# Side-chain swaps in a minibinder against a stress responsive A/B barrel domain

A proline at the start of a short helix marks the site considered here, on a bacterial stress responsive A/B barrel domain. Around it lie valines, a glycine, a second proline and several charged residues.

Target sequence: MIRHIVFWSFKENANGLTKPEILAKVKHDLEALVGVVPGLLKAEVGIGFNEKGFDACLYSEFSSKEALNGYQVHPEHAKVRDFITEVRTERAVCDYEV

Starting minibinder, 90 residues: SSNIYYDFLKELAKNDDFDYHPDMMVKFVKENKERIVEDLKKDDKEGKRAREFIRFLKSWAKAYLKYKGDKKKTKALVDAIKDVLEGAAR

This is the structural model for those sequences.
């Protein structure tokens, strides 16, 4: 099983949205991919409460490395990723196998 | 044995032109048809990878049609998928 962990920080305002609205949209859109993207077993977006930390964290689980690679190129994920790319200021990632 | 599905998905990820992705997928499936058909019949890791890859292609095609609307490219991909599934069914 593969764990894909991503941290972001976001702009205060972008694309007509405030940061709280950006966070709500990112959480909703990423969590909705479960049952849509094959091999994505779990997706949880946590909203950070520490102002010195990242604004949000994705915790996700995949059935295989292939499933993670497929997710990276899946059009439903790409739509969310493109939005995040426009509005993020920072990104960090850690992928590991269990 | 090599993991051709992982290698292909890595190569696909390097190309961010979604309009070219179905062409790459069709080419891969056609060029590797015999291997994919053989793998789909296996009850092991290779078989699991092939079935997951086919599920990925089906899901990808559905999403691509929804967002890009290219019926011709989508049909070409769906037809390539059907061809390997028919081959695996004998």
């Amino acid at each position: 099983m593969i764990r894909h962990i991503v941290f972001w920080s976001f702009k205060e305002n972008a694309n007509g949205l405030t940061k709280p609205e950006i966070l709500a949209k990112v959480k909703h859109d990423l969590e909705a991919l479960v049952g849509v993207v094959p091999g994505l077993l779990k997706a949880e977006v946590g909203i950070g409460f520490n102002e010195k930390g990242f604004d949000a964290c994705l915790y996700s689980e995949f059935s295989s490395k292939e499933a993670l690679n497929g997710y990276q190129v899946h059009p439903e994920h790409a739509k969310v990723r493109d939005f995040i790319t426009e509005v993020r200021t920072e990104r960090a990632v850690c992928d590991y196998e269990v | 044995s090599s993991n051709i599905y992982y290698d292909f998905l890595k190569e696909l990820a390097k190309n961010d032109d979604f309009d070219y992705h179905p062409d790459m997928m069709v080419k891969f499936v056609k060029e590797n048809k015999e291997r994919i058909v053989e793998d789909l019949k296996k009850d092991d890791k290779e078989g699991k990878r092939a079935r997951e890859f086919i599920r990925f292609l089906k899901s990808w095609a559905k999403a691509y049609l929804k967002y890009k609307g290219d019926k011709k490219k989508t049909k070409a991909l769906v037809d390539a998928i059907k061809d390997v599934l028919e081959g695996a069914a004998r």

Every structure and outcome below is predicted, and none rests on a binding measurement.

Initially, binder helix 1 lies along the target from Lys65 to Val73, and helix 2 reaches target Ala78. Helix 3 runs past target Glu66, Gly70, Pro75 and Glu76, and meets the loop carrying Val36 and Pro38. Each design is made from, and compared with, the best so far, called the template.

## 1. A13G + Y67A

With A13G + Y67A applied, predicted binding is greatly reduced, and no reliable complex emerges. Binder Ala13 only grazes target Val73, but binder Tyr67 hydrogen-bonds to target Glu76 and rests against Lys79. Alanine cannot span that distance, and glycine may destabilize helix 1, so either swap could be responsible.

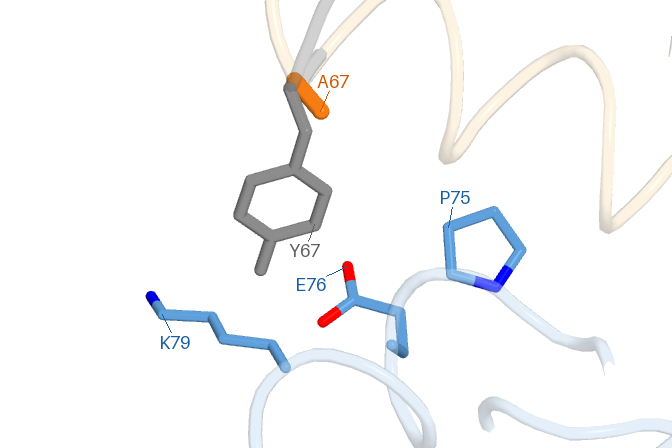
Y67A on the template's pose near target Pro75, Glu76 and Lys79, with the old side chain gray, the new one orange and target residues blue. The close-ups each come from a single predicted structure, whose polar contacts are dashed; the discussion ignores those that don't recur across predictions.

## 2. E52S + W60I

Upon E52S + W60I, the complex is expected to form far less readily. In the template, binder Glu52 hydrogen-bonds to target Ser64, while binder Trp60 covers target Pro75 and bonds to the Val73 backbone. Serine is shorter and isoleucine lacks both ring and donor, which may explain why no credible binding mode appears.

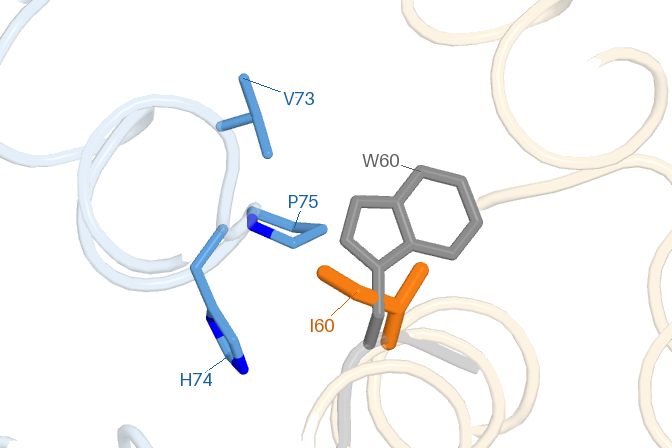
W60I on the template's pose, beside target Val73, His74 and Pro75.

## 3. R55V

The binder is altered by R55V, and its modelled grip is thereby much tightened. Arg55, on binder helix 3, hardly reaches target Pro38, whereas valine settles against it. A compact nonpolar group probably suits the proline ring better. Although binder Tyr6 leaves target Asn69 and binder Glu52 loses its bond to target Ser64, this design becomes the template.

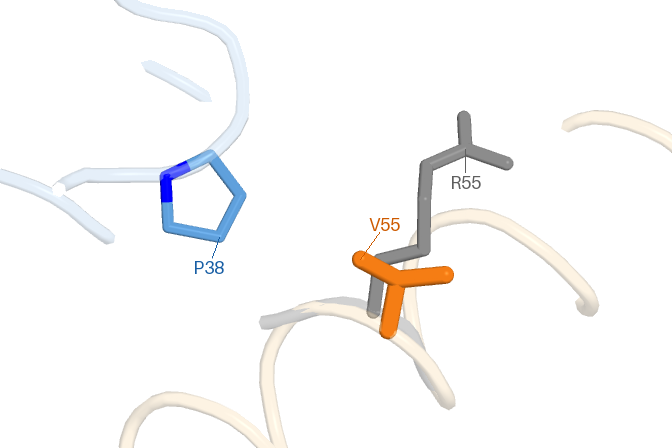
R55V beside target Pro38.

## 4. L12I

Swapping in L12I is predicted to leave a weaker binder. Both isomers contact target Val73 from helix 1, but binder His21 now loses its contact with that valine, even as binder Tyr6 regains target Asn69. Branching nearer the backbone may shift the local packing.

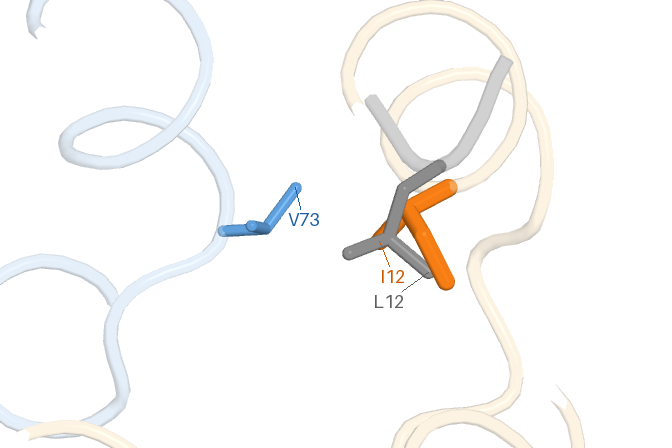
L12I beside target Val73.

## 5. L9N + L12Y

With L9N + L12Y applied, computed binding falls sharply, and the binder cannot be placed with confidence. Its helix 1 leucines, Leu9 and Leu12, ordinarily lie against target Glu66 and Val73, respectively. Asparagine gives up nonpolar surface and tyrosine may crowd the valine, but their effects are not separated.

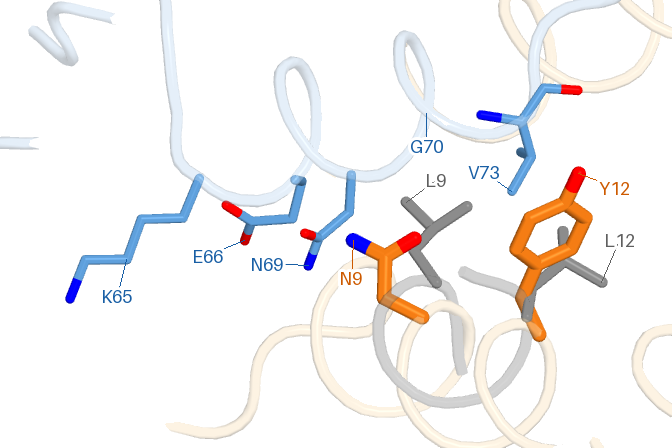
L9N + L12Y on the template's pose, near target Glu66, Asn69 and Val73.

## 6. S59L + A63H

Upon S59L + A63H, the complex is predicted to form much less readily, with no dependable arrangement. Binder Ser59 touches target Pro38 and hydrogen-bonds to His74, while binder Ala63 sits against target Pro75. Helix 3 probably approaches too closely here for larger side chains, and leucine also forfeits the hydroxyl.

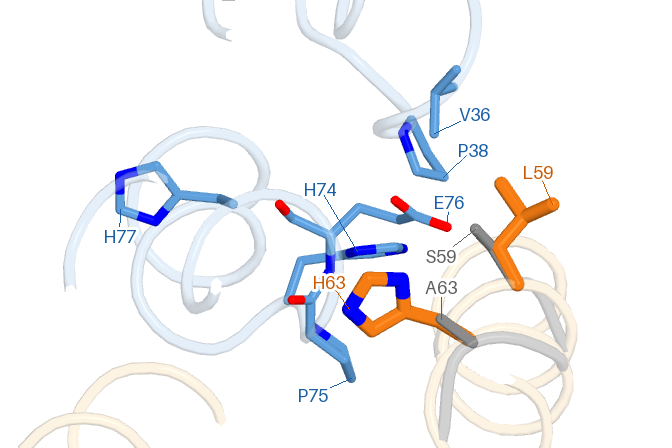
S59L + A63H on the template's pose, near target Pro38, His74 and Pro75.

## 7. Y6H + R49N

Altering the binder by Y6H + R49N loosens its predicted grip. Binder His6 keeps the tyrosine's contact with target Glu66 but not with Lys65, and binder Asn49 gives up the arginine's salt bridge to Glu66. Binder His21 also leaves target Val73. New contacts, from binder Tyr5 and Leu9 to target Glu66 and Asn69, apparently do not compensate.

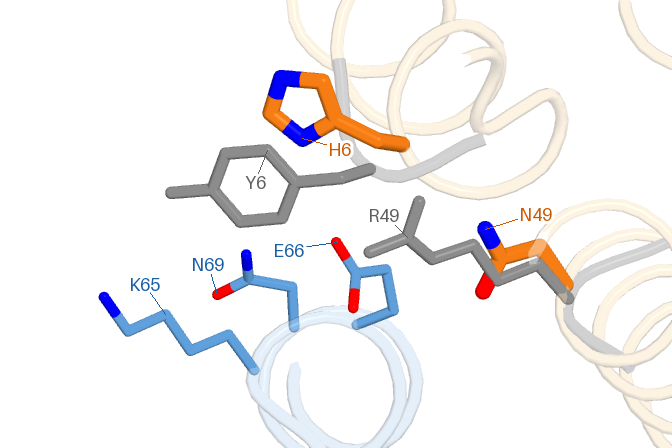
Y6H + R49N near target Lys65, Glu66 and Asn69.

## 8. F18E

Swapping in F18E is expected to leave a far weaker binder, without a trustworthy docked position. In this template, Phe18 on binder helix 2 lies against target Val73 and Ala78. A carboxylate between these nonpolar groups would probably shed water at considerable cost.

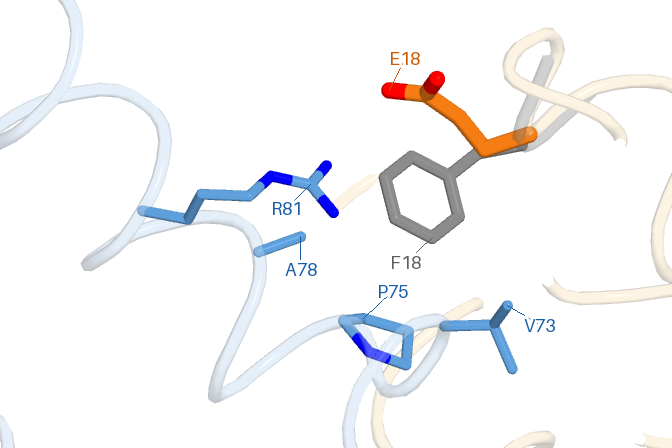
F18E on the template's pose, near target Val73, Ala78 and Arg81.

## 9. R49K + S59M

With R49K + S59M applied, modelled binding is severely reduced and the complex becomes uncertain. Lysine retains the charge with which binder Arg49 pairs with target Glu66, but methionine cannot reproduce the bond from binder Ser59 to target His74. Together with design 6, this suggests that position 59 resists bulk, though neither design isolates it.

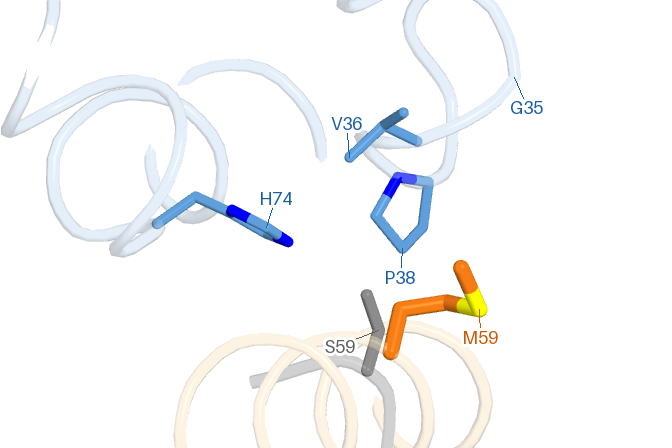
S59M near target Val36, Pro38 and His74.

## 10. A13T + W60Y

Upon A13T + W60Y, the complex is predicted to form more readily. Binder Thr13 presses against target Asn69 and Val73, which alanine only brushes. Binder Tyr60 still covers target Pro75, though it loses the tryptophan's packing and backbone bond at Val73. The gain may come from either swap, and both enter the template.

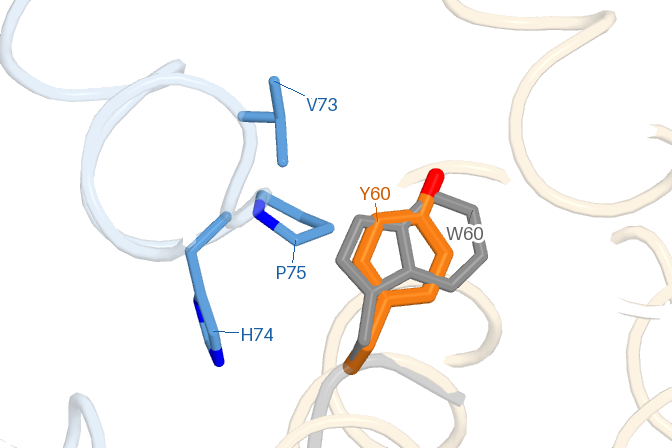
W60Y beside target Val73, His74 and Pro75.

## 11. Y6T + F56E

The binder is altered by Y6T + F56E, and its computed grip is greatly loosened, leaving no convincing complex. Binder Tyr6 normally leans on target Lys65 and Glu66, and binder Phe56 on target Gly70 and His74. Both rings are lost, and a charge probably fits poorly over the backbone that glycine exposes.

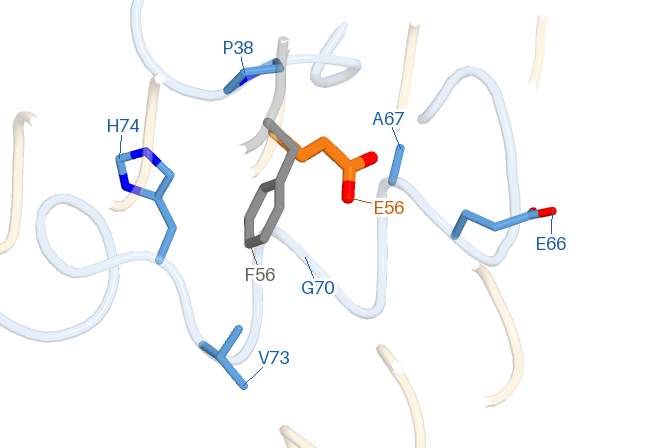
F56E on the template's pose, near target Gly70, Val73 and His74.

## 12. F18E + Y67R

Swapping in F18E + Y67R yields a stronger predicted binder, and both swaps join the template. Binder Arg67 keeps the tyrosine's packing against target Pro75 and Lys79 but loses Glu76. Binder Glu18 forms a salt bridge with target Arg81, despite the like charge of nearby Asp82.

Unlike in design 8, the phenylalanine being replaced merely skims target Arg81, so there may be little packing to lose. The accompanying arginine could also account for the difference.

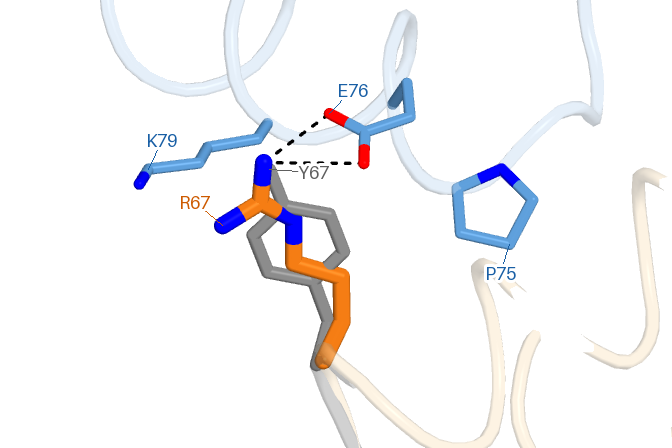
Y67R beside target Pro75, Glu76 and Lys79.

## 13. N3E + R49K

With N3E + R49K applied, predicted binding is roughly maintained, and the template stands. The hydrogen bond from binder loop residue Asn3 to target Glu66 gives way to a like-charge approach, and binder Lys49 loses the arginine's salt bridge there. The contacts do not explain this tolerance.

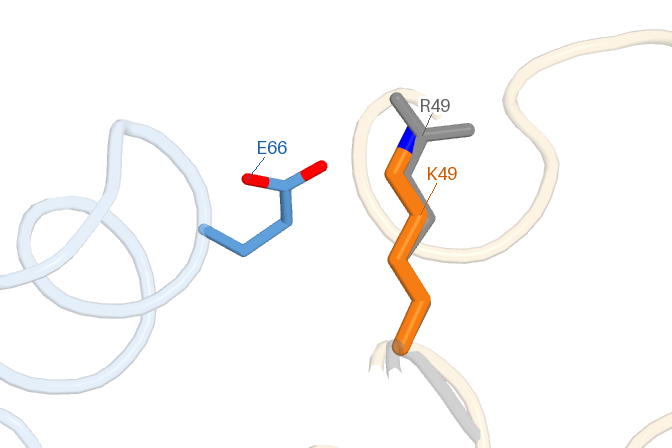
R49K beside target Glu66.

## 14. F56K

Upon F56K, the complex is expected to form far less readily, and no reliable placement is found. This swap isolates binder Phe56, whose ring lies over target Gly70. Designs with either charge here fare badly, suggesting that this patch needs a broad nonpolar cover.

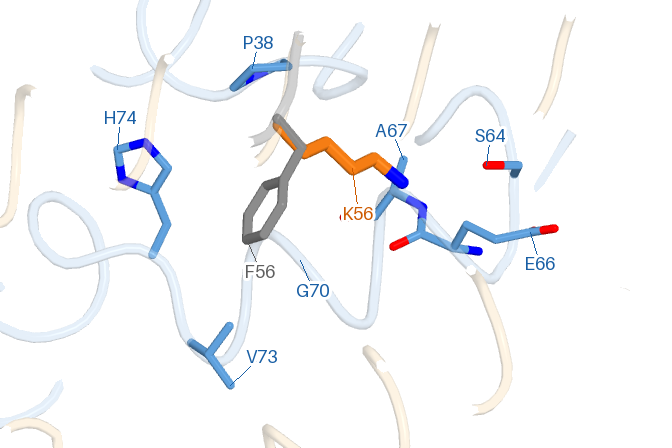
F56K on the template's pose, near target Gly70, Val73 and His74.

## 15. L12V

Altering the binder by L12V keeps its modelled grip about as it is. Valine contacts target Val73 as leucine does, while binder Arg67 comes near the like-charged target Arg81. Since valine branches like isoleucine, branching alone cannot explain design 4, which also uses an earlier template. Leucine is retained.

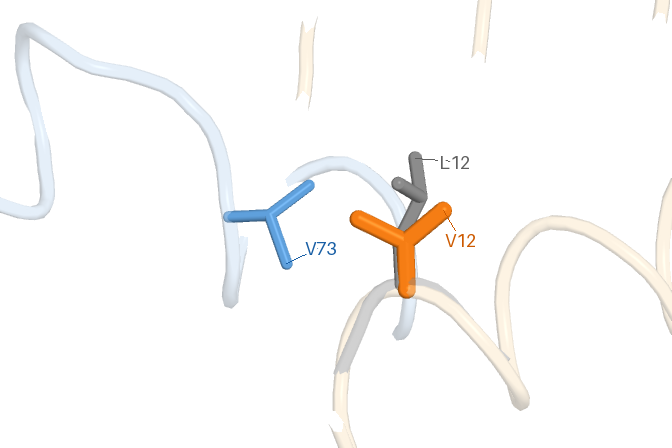
L12V beside target Val73.

## 16. T13I + R49W

Swapping in T13I + R49W is predicted to leave a weaker binder. Binder Ile13 adds target Gln72 to the threonine's contacts, binder Tyr6 and Leu9 reach target Asn69, and binder Glu52 regains its bond to target Ser64. Binder Trp49, however, scarcely meets target Glu66. Losing the positive charge there may outweigh these additions, although isoleucine could also contribute.

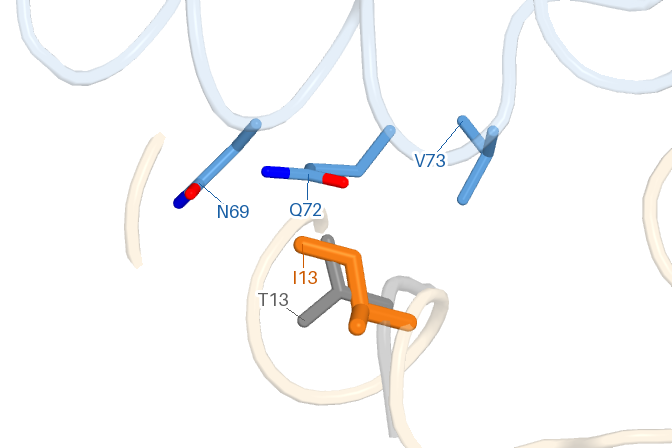
T13I beside target Asn69, Gln72 and Val73.

## 17. F56W + Y64F

With F56W + Y64F applied, computed binding is essentially maintained. Binder Trp56 still covers target Gly70, adds a hydrogen bond to its backbone and extends to Val73 and His74. Binder position 64 only grazes target Pro75 with either ring. The added contacts bring no clear benefit, and neither swap is kept.

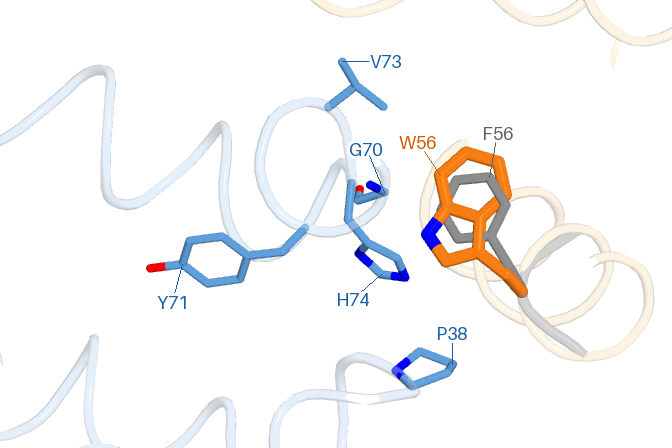
F56W near target Gly70, Val73 and His74.

## 18. Y64H + K66R

Upon Y64H + K66R, the complex is predicted to form about as readily, so the template is unchanged. Binder His64 remains at the margin of target Pro75, and binder Arg66 preserves the lysine's salt bridge to target Glu76, suggesting that either cation serves. Binder Arg67 again approaches target Arg81.

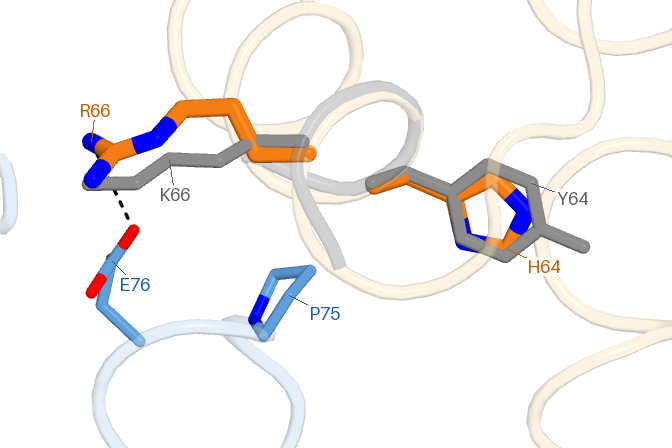
Y64H + K66R beside target Pro75 and Glu76.

## 19. T13A + E18F

The binder is altered by T13A + E18F, and its predicted grip is thereby loosened. Binder Ala13 falls back to glancing contact with target Asn69 and Val73, while binder Phe18 trades the salt bridge with target Arg81 for packing against Pro75. Binder Phe56 gains target Val73. At least one replaced residue appears to help, but the pair cannot show which.

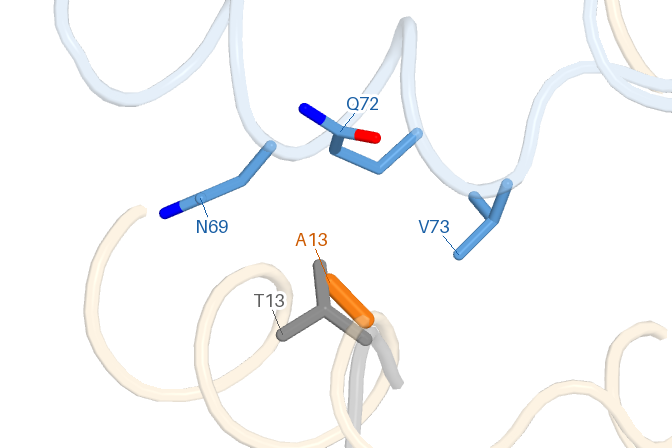
T13A beside target Asn69, Gln72 and Val73.

## What the target asks of a binder

Design 12 is the best overall. It carries A13T + F18E + R55V + W60Y + Y67R and is predicted to bind far better than the start.

Final sequence: SSNIYYDFLKELTKNDDEDYHPDMMVKFVKENKERIVEDLKKDDKEGKRAREFIVFLKSYAKAYLKRKGDKKKTKALVDAIKDVLEGAAR

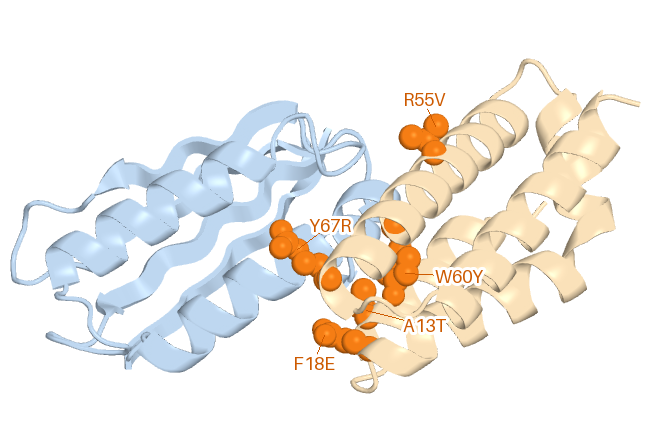
The final complex, with the target pale blue, the binder pale orange and side chains that differ from the start as orange spheres.

The predictions favor close, largely nonpolar packing from binder helix 3. Single swaps support valine at position 55 against target Pro38 and an aromatic ring at 56 over target Gly70. Paired swaps suggest serine at 59 for target Val36 and His74, with an aromatic at 60, a small residue at 63 and a long side chain at 67 around target Pro75. On helix 1, they lean toward tyrosine at 6, leucine at 9 and threonine at 13, while leucine or valine at 12 serves target Val73.

Around this core, the favored design pairs binder Arg49 with target Glu66, binder Lys66 with target Glu76, and binder Glu18 with target Arg81. Either cation appears acceptable at 49 and 66, whereas glutamate at 18 depends on the surrounding sequence. The predictions argue against charge at 56 and isoleucine at 12 and, less directly, against bulk at 59 or 63 and a neutral residue at 49.